# Fitting a minibinder to glycine reductase

A methionine sits on a helix in our target, glycine reductase complex component B subunit gamma from the Terrabacteria group. Around it lie hydrophobic side chains and loops rich in glycine and lysine.

The target sequence: MNIVLIFDQGLAGAGGKSNPNVGLTAVKGGIGSALMMESHLDKIGAKVAATLYCGNEYFLNNQEEVVTKMTAMVKKVKPDFVVCGPCFNFPDYAKMAAMISAFILEKTDIKSCAMMSVENGETIADYKDKTPIVKMPKKGGTGLNDSFSDLCDLIKATVEASGDLESIKERVCY

The starting minibinder, 65 residues long: GEFIIPLEPEDVDEPLWVLAQFKRESDGNLYLLALVNGVFHKERVENAKRFEARQEGDVLVIRYS

The predicted pose of the binder on its target:
């Protein structure tokens, strides 16, 4: 199966606070943090077809553009699943991820989720009924690799239309 | 060897998310990959087999050998 990752500048490795205005960028394959996710994705036969990213400040200043253009790029790639995250506790990235994931589910037949830590309470409350949001450890917590495994359980169950999809969502999502 | 990652001022006095791993990439080189508070870092290394990460003031130091 083919997936698309939606990153901010930090997850993409395009700089932390030094590059918050980087524009919409599409890269073939996995970059940045995708390299650390590959061992988990390989276990479910998933490959990263593309990584899409932009800076956090770029998103804040161009929200409708980012959501619509990222979705259009996803439609062109035609992946089996879209992962919007891992956002950690970054509120701007969390908002972007939830908005894009929900918009993809509303406007296309493509499956998606967001992934973020509990510190993003407002975004979680606003979006958990519009898109699956996979849990991450609280800041400083352990178990980040376990949360990537949980993400993969959701991806596989969703793409395969598994009968245990709802029980998996109950376990791994908000 | 040492891989030194500056921390943002707001992170210095708080717990960190840290994930690190070695990865050999398609170019044949060995890398130490690190995800620190949601920011990805990569450093080329040679013949390293182990690492230890420790915060030292306003930096995270990953010592590898």
């Amino acid at each position: 199966m083919n997936i698309v990752l939606i990153f901010d500048q930090g997850l993409a490795g395009a700089g932390g606070k030094s590059n918050p205005n980087v524009g919409l960028t599409a890269v073939k394959g996995g970059i940045g943090s995708a390299l650390m996710m590959e061992s988990h994705l390989d276990k479910i036969g998933a490959k990263v077809a593309a990584t899409l990213y932009c800076g956090n400040e770029y998103f804040l200043n161009n929200q409708e553009e980012v959501v619509t253009k990222m979705t259009a790029m996803v439609k062109k790639v035609k992946p089996d699943f879209v992962v919007c995250g891992p956002c950690f506790n970054f509120p701007d990235y969390a908002k972007m991820a939830a908005m894009i994931s929900a918009f993809i589910l509303e406007k296309t037949d493509i499956k998606s989720c967001a992934m973020m830590s509990v510190e993003n309470g407002e975004t979680i409350a606003d979006y958990k009924d519009k898109t699956p949001i996979v849990k991450m450890p609280k800041k400083g917590g352990t178990g980040l690799n376990d949360s990537f495994s949980d993400l993969c359980d959701l991806i596989k169950a969703t793409v395969e239309a598994s009968g245990d999809l709802e029980s998996i969502k109950e376990r791994v999502c908000y | 060897g040492e891989f030194i990652i500056p921390l943002e001022p707001e992170d210095v006095d708080e717990p960190l998310w840290v994930l690190a791993q070695f990865k050999r990439e398609s170019d044949g080189n060995l890398y130490l990959l690190a995800l620190v508070n949601g920011v990805f870092h990569k450093e080329r290394v040679e013949n390293a087999k182990r690492f230890e990460a420790r915060q030292e003031g306003d930096v995270l130091v990953i010592r590898y050998s």

That methionine is M36, and the binder's strands cover it with L19, Q21, L33, L35 and F40. An acidic binder loop meets target K17 and K139. Each round mutates the best design so far, which we call the parent sequence. However plausible they look, all structures and outcomes here are computed, not measured.

## Round 1: E14I, L19S and F40W

Do E14I, L19S and F40W weaken the interaction? Yes, predicted binding is far weaker.

In the parent sequence, E14 forms a salt bridge with target K139, L19 rests against target M36, L144 and F148, and F40 nestles among target G13, G32, S33 and M36. The variant has no reliable placement on the target. Lost charge, lost hydrophobic surface and an oversized ring could each contribute.

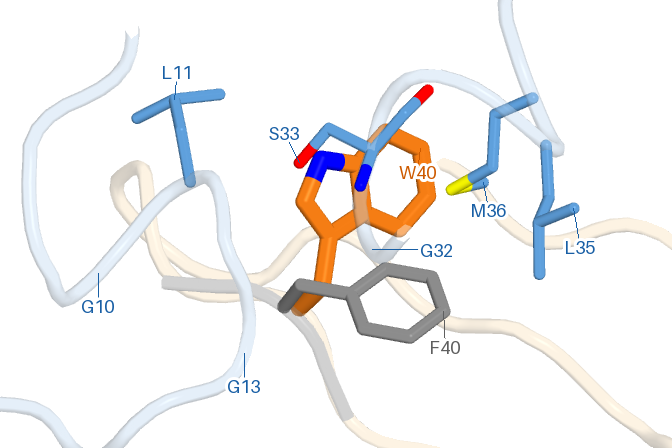
F40W, overlaid on the parent's pose near target G10, G13, G32 and M36, with the old side chain gray, the new one orange and target residues blue. In every panel, a dashed line is a polar contact in that particular model; the description keeps to bonds found in a majority of the models.

## Round 2: D13N

Relative to the parent sequence, is D13N a tighter or a looser binder? Neither; predicted affinity is about the same.

Neither aspartate nor asparagine keeps in contact with the target from this loop position, which may be why removing the charge matters little. The mutation is set aside.

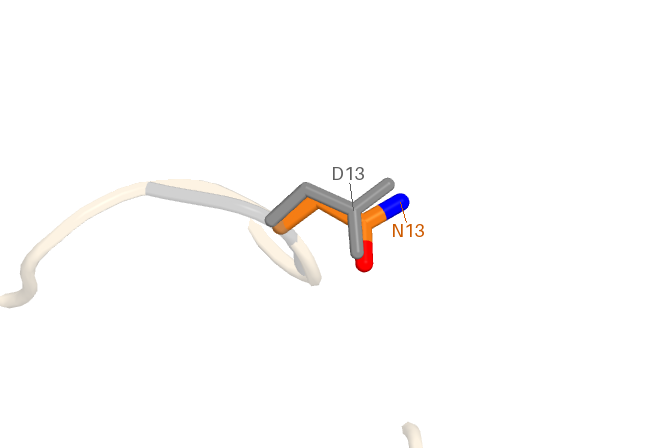
D13N, with no target residue near enough to draw.

## Round 3: F40V

Does F40V compromise binding? Yes, predicted binding suffers badly.

Binder F40 makes a backbone-to-backbone hydrogen bond with target G10 and lies against target G13 and G32. Glycines leave their backbone exposed, so a flat ring can approach closely. Short, branched valine probably cannot cover that surface, and the variant finds no convincing binding position.

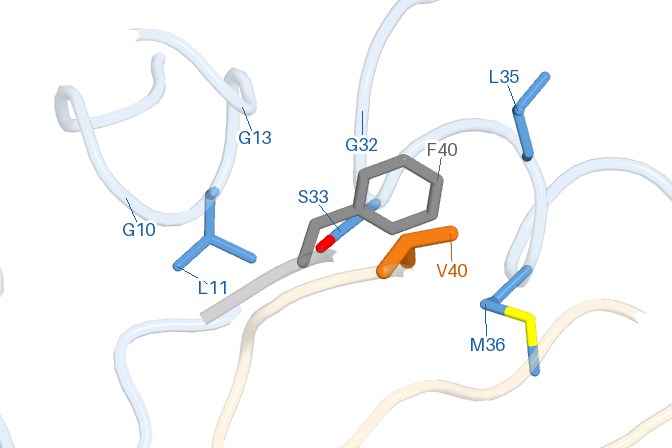
F40V beside target G10, G13, G32, S33 and M36.

## Round 4: L16H

Does L16H weaken the interaction? No, the modelled interaction tightens, and H16 joins the parent sequence.

Leucine at this loop position only grazes target G140, and the more polar histidine does the same. The contacts do not explain the gain.

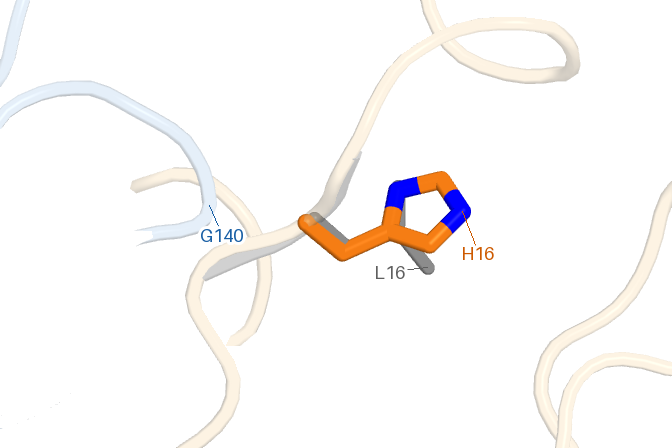
L16H next to target G140.

## Round 5: E10H, Q21K and A34Y

Is the E10H, Q21K and A34Y variant tighter or looser? Much looser, by prediction.

H10 gives up the loop's salt bridge to target K17. On the strands, K21 still touches target M36 and adds a hydrogen bond to the backbone of target L35, while Y34, like alanine, only brushes M36. Binder P15 gains contact with target G140, but binder K23 no longer rests on target L35, and the binder's own L35 leaves target L11 and M36. Both charge pairing and packing seem to suffer, though this round cannot assign the blame.

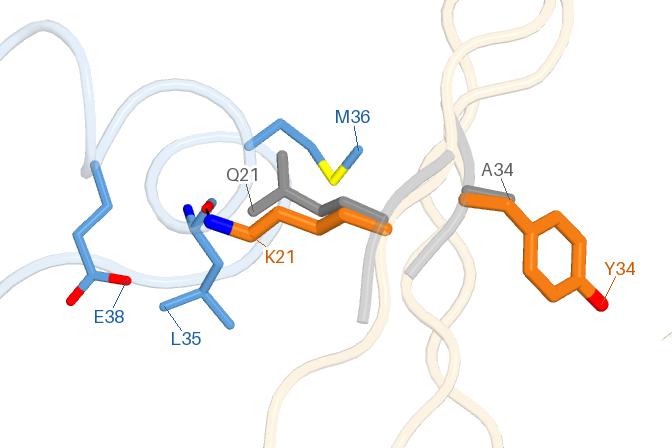
Q21K and A34Y with target L35, M36 and E38.

## Round 6: E10R, H16I and V18H

Is binding compromised by E10R, H16I and V18H? Yes, computed binding falls sharply.

R10 loses the salt bridge to target K17, and I16 loses the faint touch on target G140. Strand position 18 has no lasting target contact with either side chain. Putting a positive charge near a lysine is a plausible cause, but the other mutations may matter too.

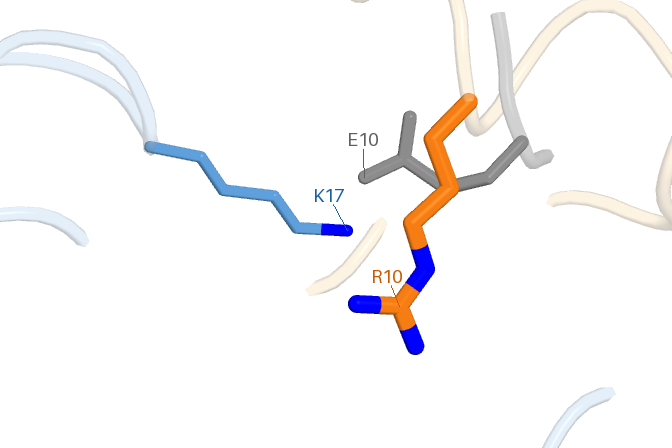
E10R alongside target K17.

## Round 7: L19G

Does L19G weaken the binder's hold? Yes, the predicted hold is far weaker.

Leucine reaches from its strand to target M36, L144 and F148, whereas glycine scarcely reaches M36. Binder W17 also loses target S117, and a new salt bridge from binder D11 to target K17 does not compensate. Glycine probably leaves the hydrophobic patch uncovered and may loosen the strand.

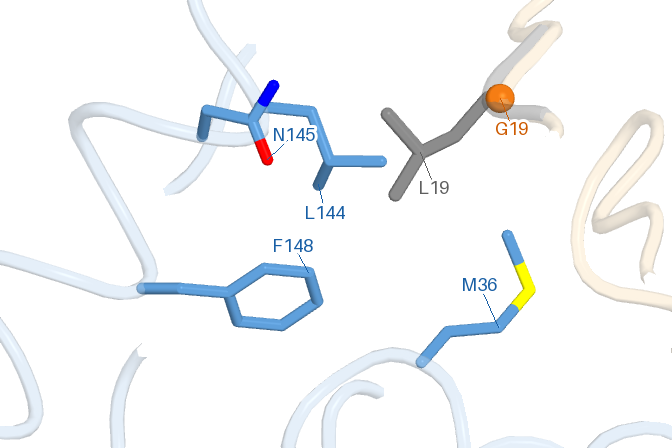
L19G facing target M36, L144, N145 and F148.

## Round 8: E10Y, D11Y and A34W

Do E10Y, D11Y and A34W make a tighter or a looser binder? A far looser one is predicted.

The tyrosines replace loop acids that pair with target K17 and K139, and tryptophan adds bulk where alanine just skims target M36. Either kind of change could hurt, but the modelled complex is too uncertain to show new contacts.

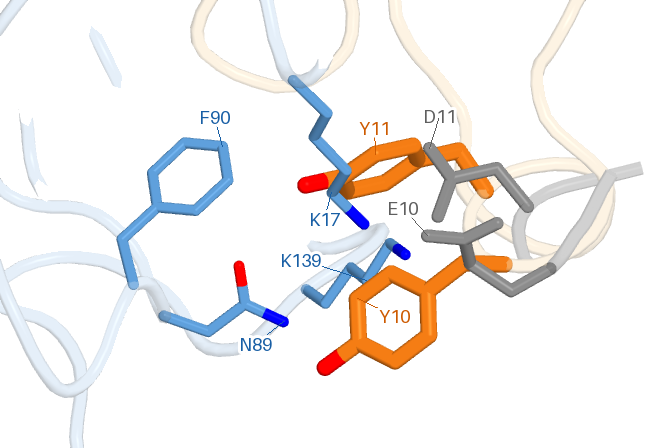
D11Y and E10Y, overlaid on the parent's pose near target K17, N89, F90 and K139.

## Round 9: E8S

Does E8S compromise binding? No, predicted binding is intact, though no better, so E8 stays.

Glutamate at this loop position leans on target K17 without forming a salt bridge. Serine keeps the contact, suggesting that the charge is dispensable here.

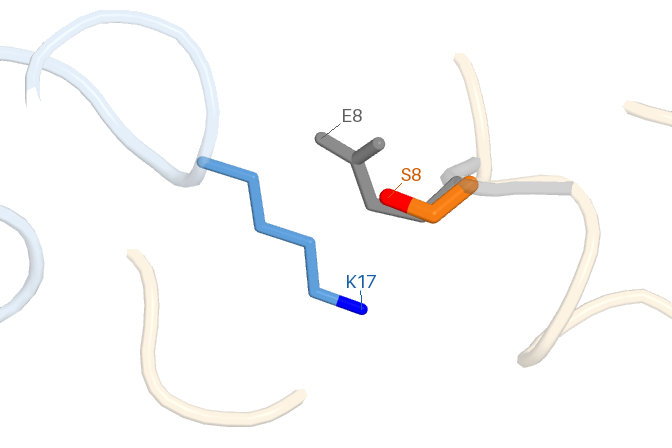
E8S beside target K17.

## Round 10: F40D

Does F40D weaken the interaction? Yes, the computed interaction weakens greatly.

As with valine, no dependable complex emerges. Aspartate removes the ring that lies against target G13, G32, S33 and M36, and probably brings a charge that is costly to bury there.

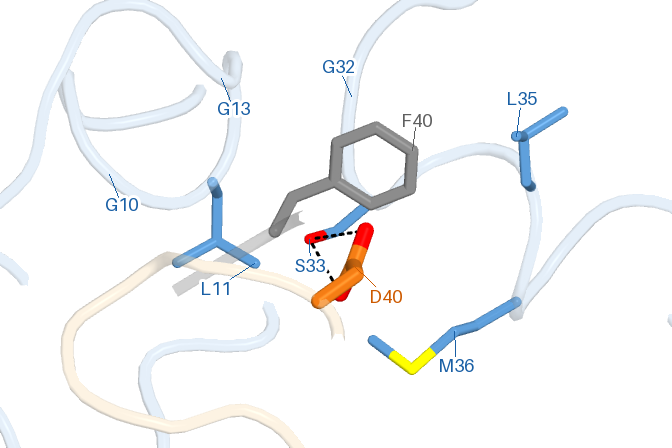
F40D among target G10, G13, G32, S33 and M36.

## Round 11: E8V

Is E8V tighter or looser than the parent sequence? Neither; expected affinity roughly matches, and E8 again stays.

Valine keeps the contact with target K17, while binder D11 picks up a salt bridge to that lysine. Acidic, small polar and hydrophobic side chains all appear acceptable at position 8.

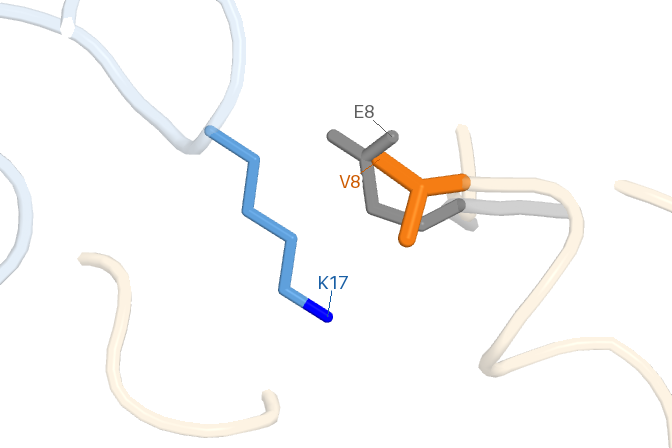
E8V beside target K17.

## Round 12: E25L

Does E25L compromise binding? It doesn't; it strengthens predicted binding and is carried forward.

Glutamate on this strand hardly meets target L35, but leucine settles against it. Binder K23 trades its packing against that residue for a hydrogen bond to its backbone, and binder L19 gains target N145. Pairing leucine with leucine likely extends the hydrophobic interface.

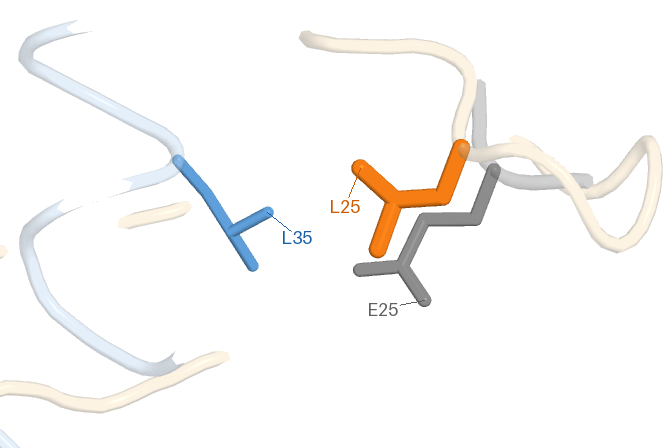
E25L opposite target L35.

## Round 13: D13N, E14L and W17S

Do D13N, E14L and W17S weaken the interaction? No, it is predicted to tighten, and all three enter the parent sequence.

Binder W17 spreads across target F88, N89, S117 and P137 through K139, hydrogen bonding to the backbone of P137 and K138. The much smaller S17 keeps F88 and bonds to the backbone of target G140 instead. L14 replaces a salt bridge to target K139 with packing against it, and binder N37 gains a hydrogen bond to that lysine. N13 still has no steady contact.

The binder loop may now fit more comfortably around target K139. D13N alone changes little in round 2, which points toward the other two mutations without separating them.

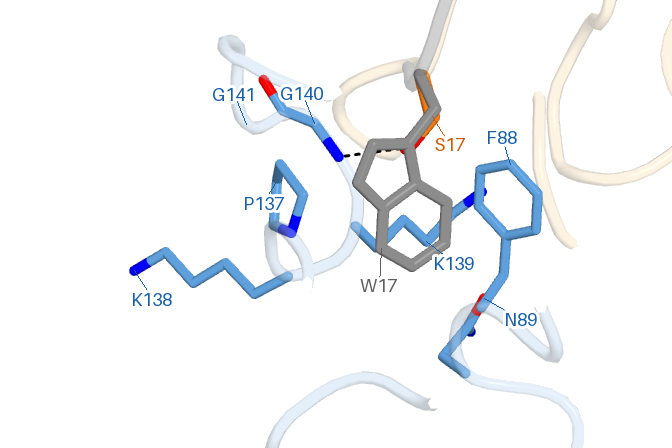
W17S with target F88, N89 and P137 through G141.

## Round 14: E8Q, L33M and L35F

Is the E8Q, L33M and L35F variant tighter or looser? Far looser in the prediction, with no trustworthy arrangement on the target.

In the parent sequence, L33 lies on target L35 and M36, and its strand neighbor L35 fits against target L11, M36 and F88. Since position 8, beside target K17, tolerates other changes, disturbed packing along this strand is the likelier explanation.

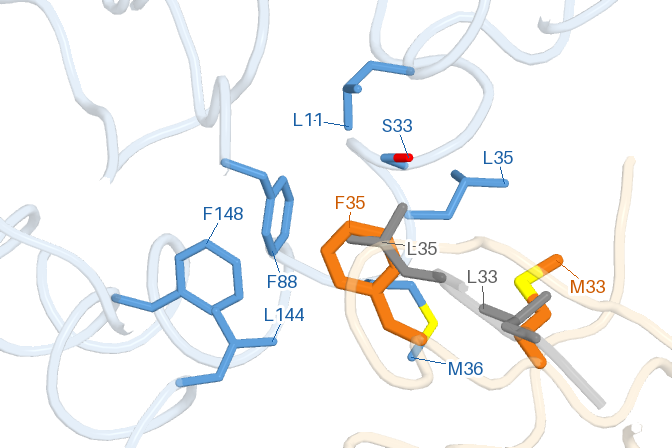
Binder L35F and L33M near target L11, L35, M36 and F88.

## Round 15: L25Y

Is binding compromised by L25Y? Yes, modelled binding is weaker.

Tyrosine still contacts target L35, but binder K23 goes back to resting on that residue and loses the hydrogen bond to its backbone. The larger ring may disturb the arrangement that leucine allows.

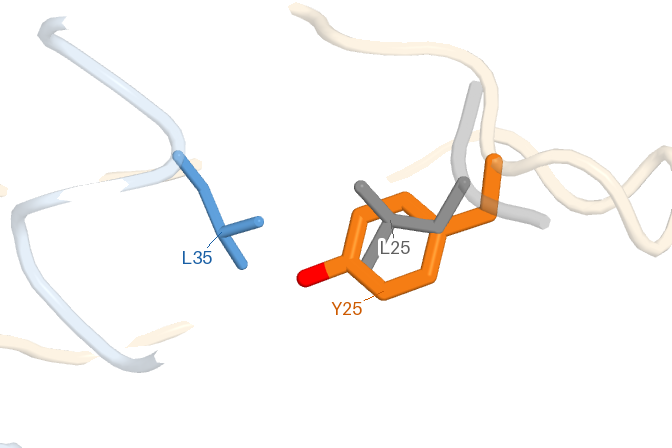
L25Y opposite target L35.

## Round 16: N37L

Does N37L weaken the interaction? Yes, the predicted loss is large.

This loop asparagine hydrogen bonds to target K139. Leucine is similar in size, but its side chain cannot make that bond, which may be why the variant cannot be placed with confidence.

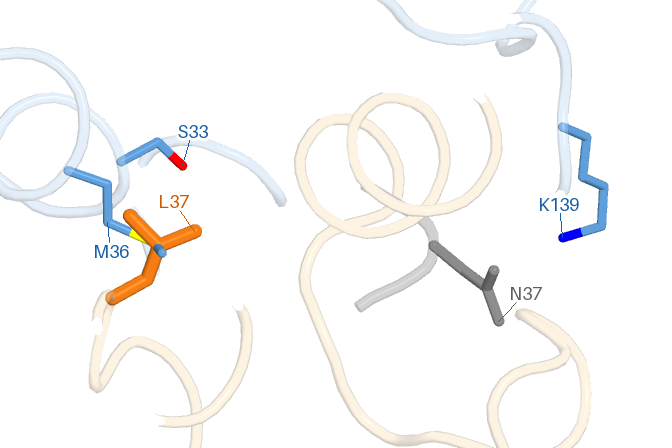
N37L, overlaid on the parent's pose near target S33, M36 and K139.

## Round 17: D11P

Does D11P give a tighter or a looser binder? Much looser, as computed.

The salt bridge to target K139 dwindles to a glancing touch, and binder L14 and N37 lose that lysine too. Proline removes the charge and restricts the backbone, so it may reshape the loop as well.

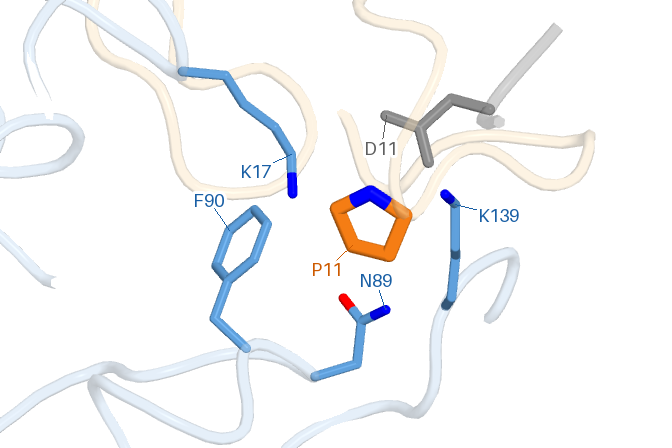
D11P near target K17, N89, F90 and K139, with the parent overlaid on the variant's pose.

## Round 18: A34Y

Does A34Y alone compromise binding? Yes, predicted binding drops steeply.

Both side chains only graze target M36. Binder Q21 gains a hydrogen bond to that methionine's backbone, but binder L14, S17 and L19 lose target K139, F88 and N145, respectively. Bulk on this strand seems to shift the interface indirectly, and may also account for some of the loss in round 5.

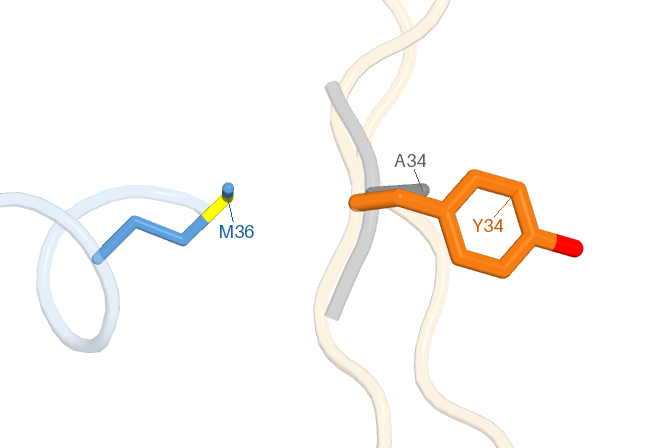
A34Y near target M36.

## The resulting design

The best design comes from round 13. It carries D13N, E14L, L16H, W17S and E25L, has a confidently modelled interface, and is predicted to bind far better than the starting design.

Its sequence: GEFIIPLEPEDVNLPHSVLAQFKRLSDGNLYLLALVNGVFHKERVENAKRFEARQEGDVLVIRYS

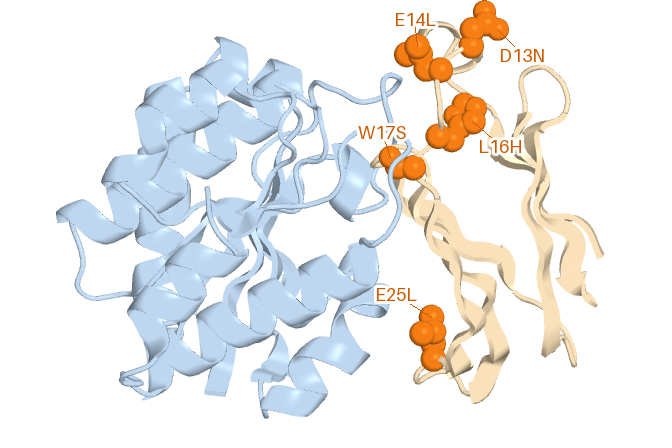
The whole final complex, with the target pale blue, the binder pale orange and side chains that differ from the start as orange spheres.

## What this target wants

The predictions favor a hydrophobic face over target M36 and its neighbors, built from binder L19, L33 and L35 and extended by leucine at 25. Phenylalanine at binder position 40 suits the adjoining glycine-rich surface.

Around that core, they favor partners for the target's lysines: binder E10 for K17, and an acidic D11 and a hydrogen-bonding N37 for K139. Binder L14 and S17 are favored as part of a group, and H16 for reasons the contacts leave unclear. The evidence for binder E10, L33 and L35 comes only from combined mutations, while positions 8 and 13 look tolerant.

The changes to avoid, by these predictions, are valine or aspartate at 40, glycine at 19, tyrosine at 25 or 34, proline at 11 and leucine at 37. Extra hydrophobic surface appears useful where it fits against the target, but size alone is a poor guide.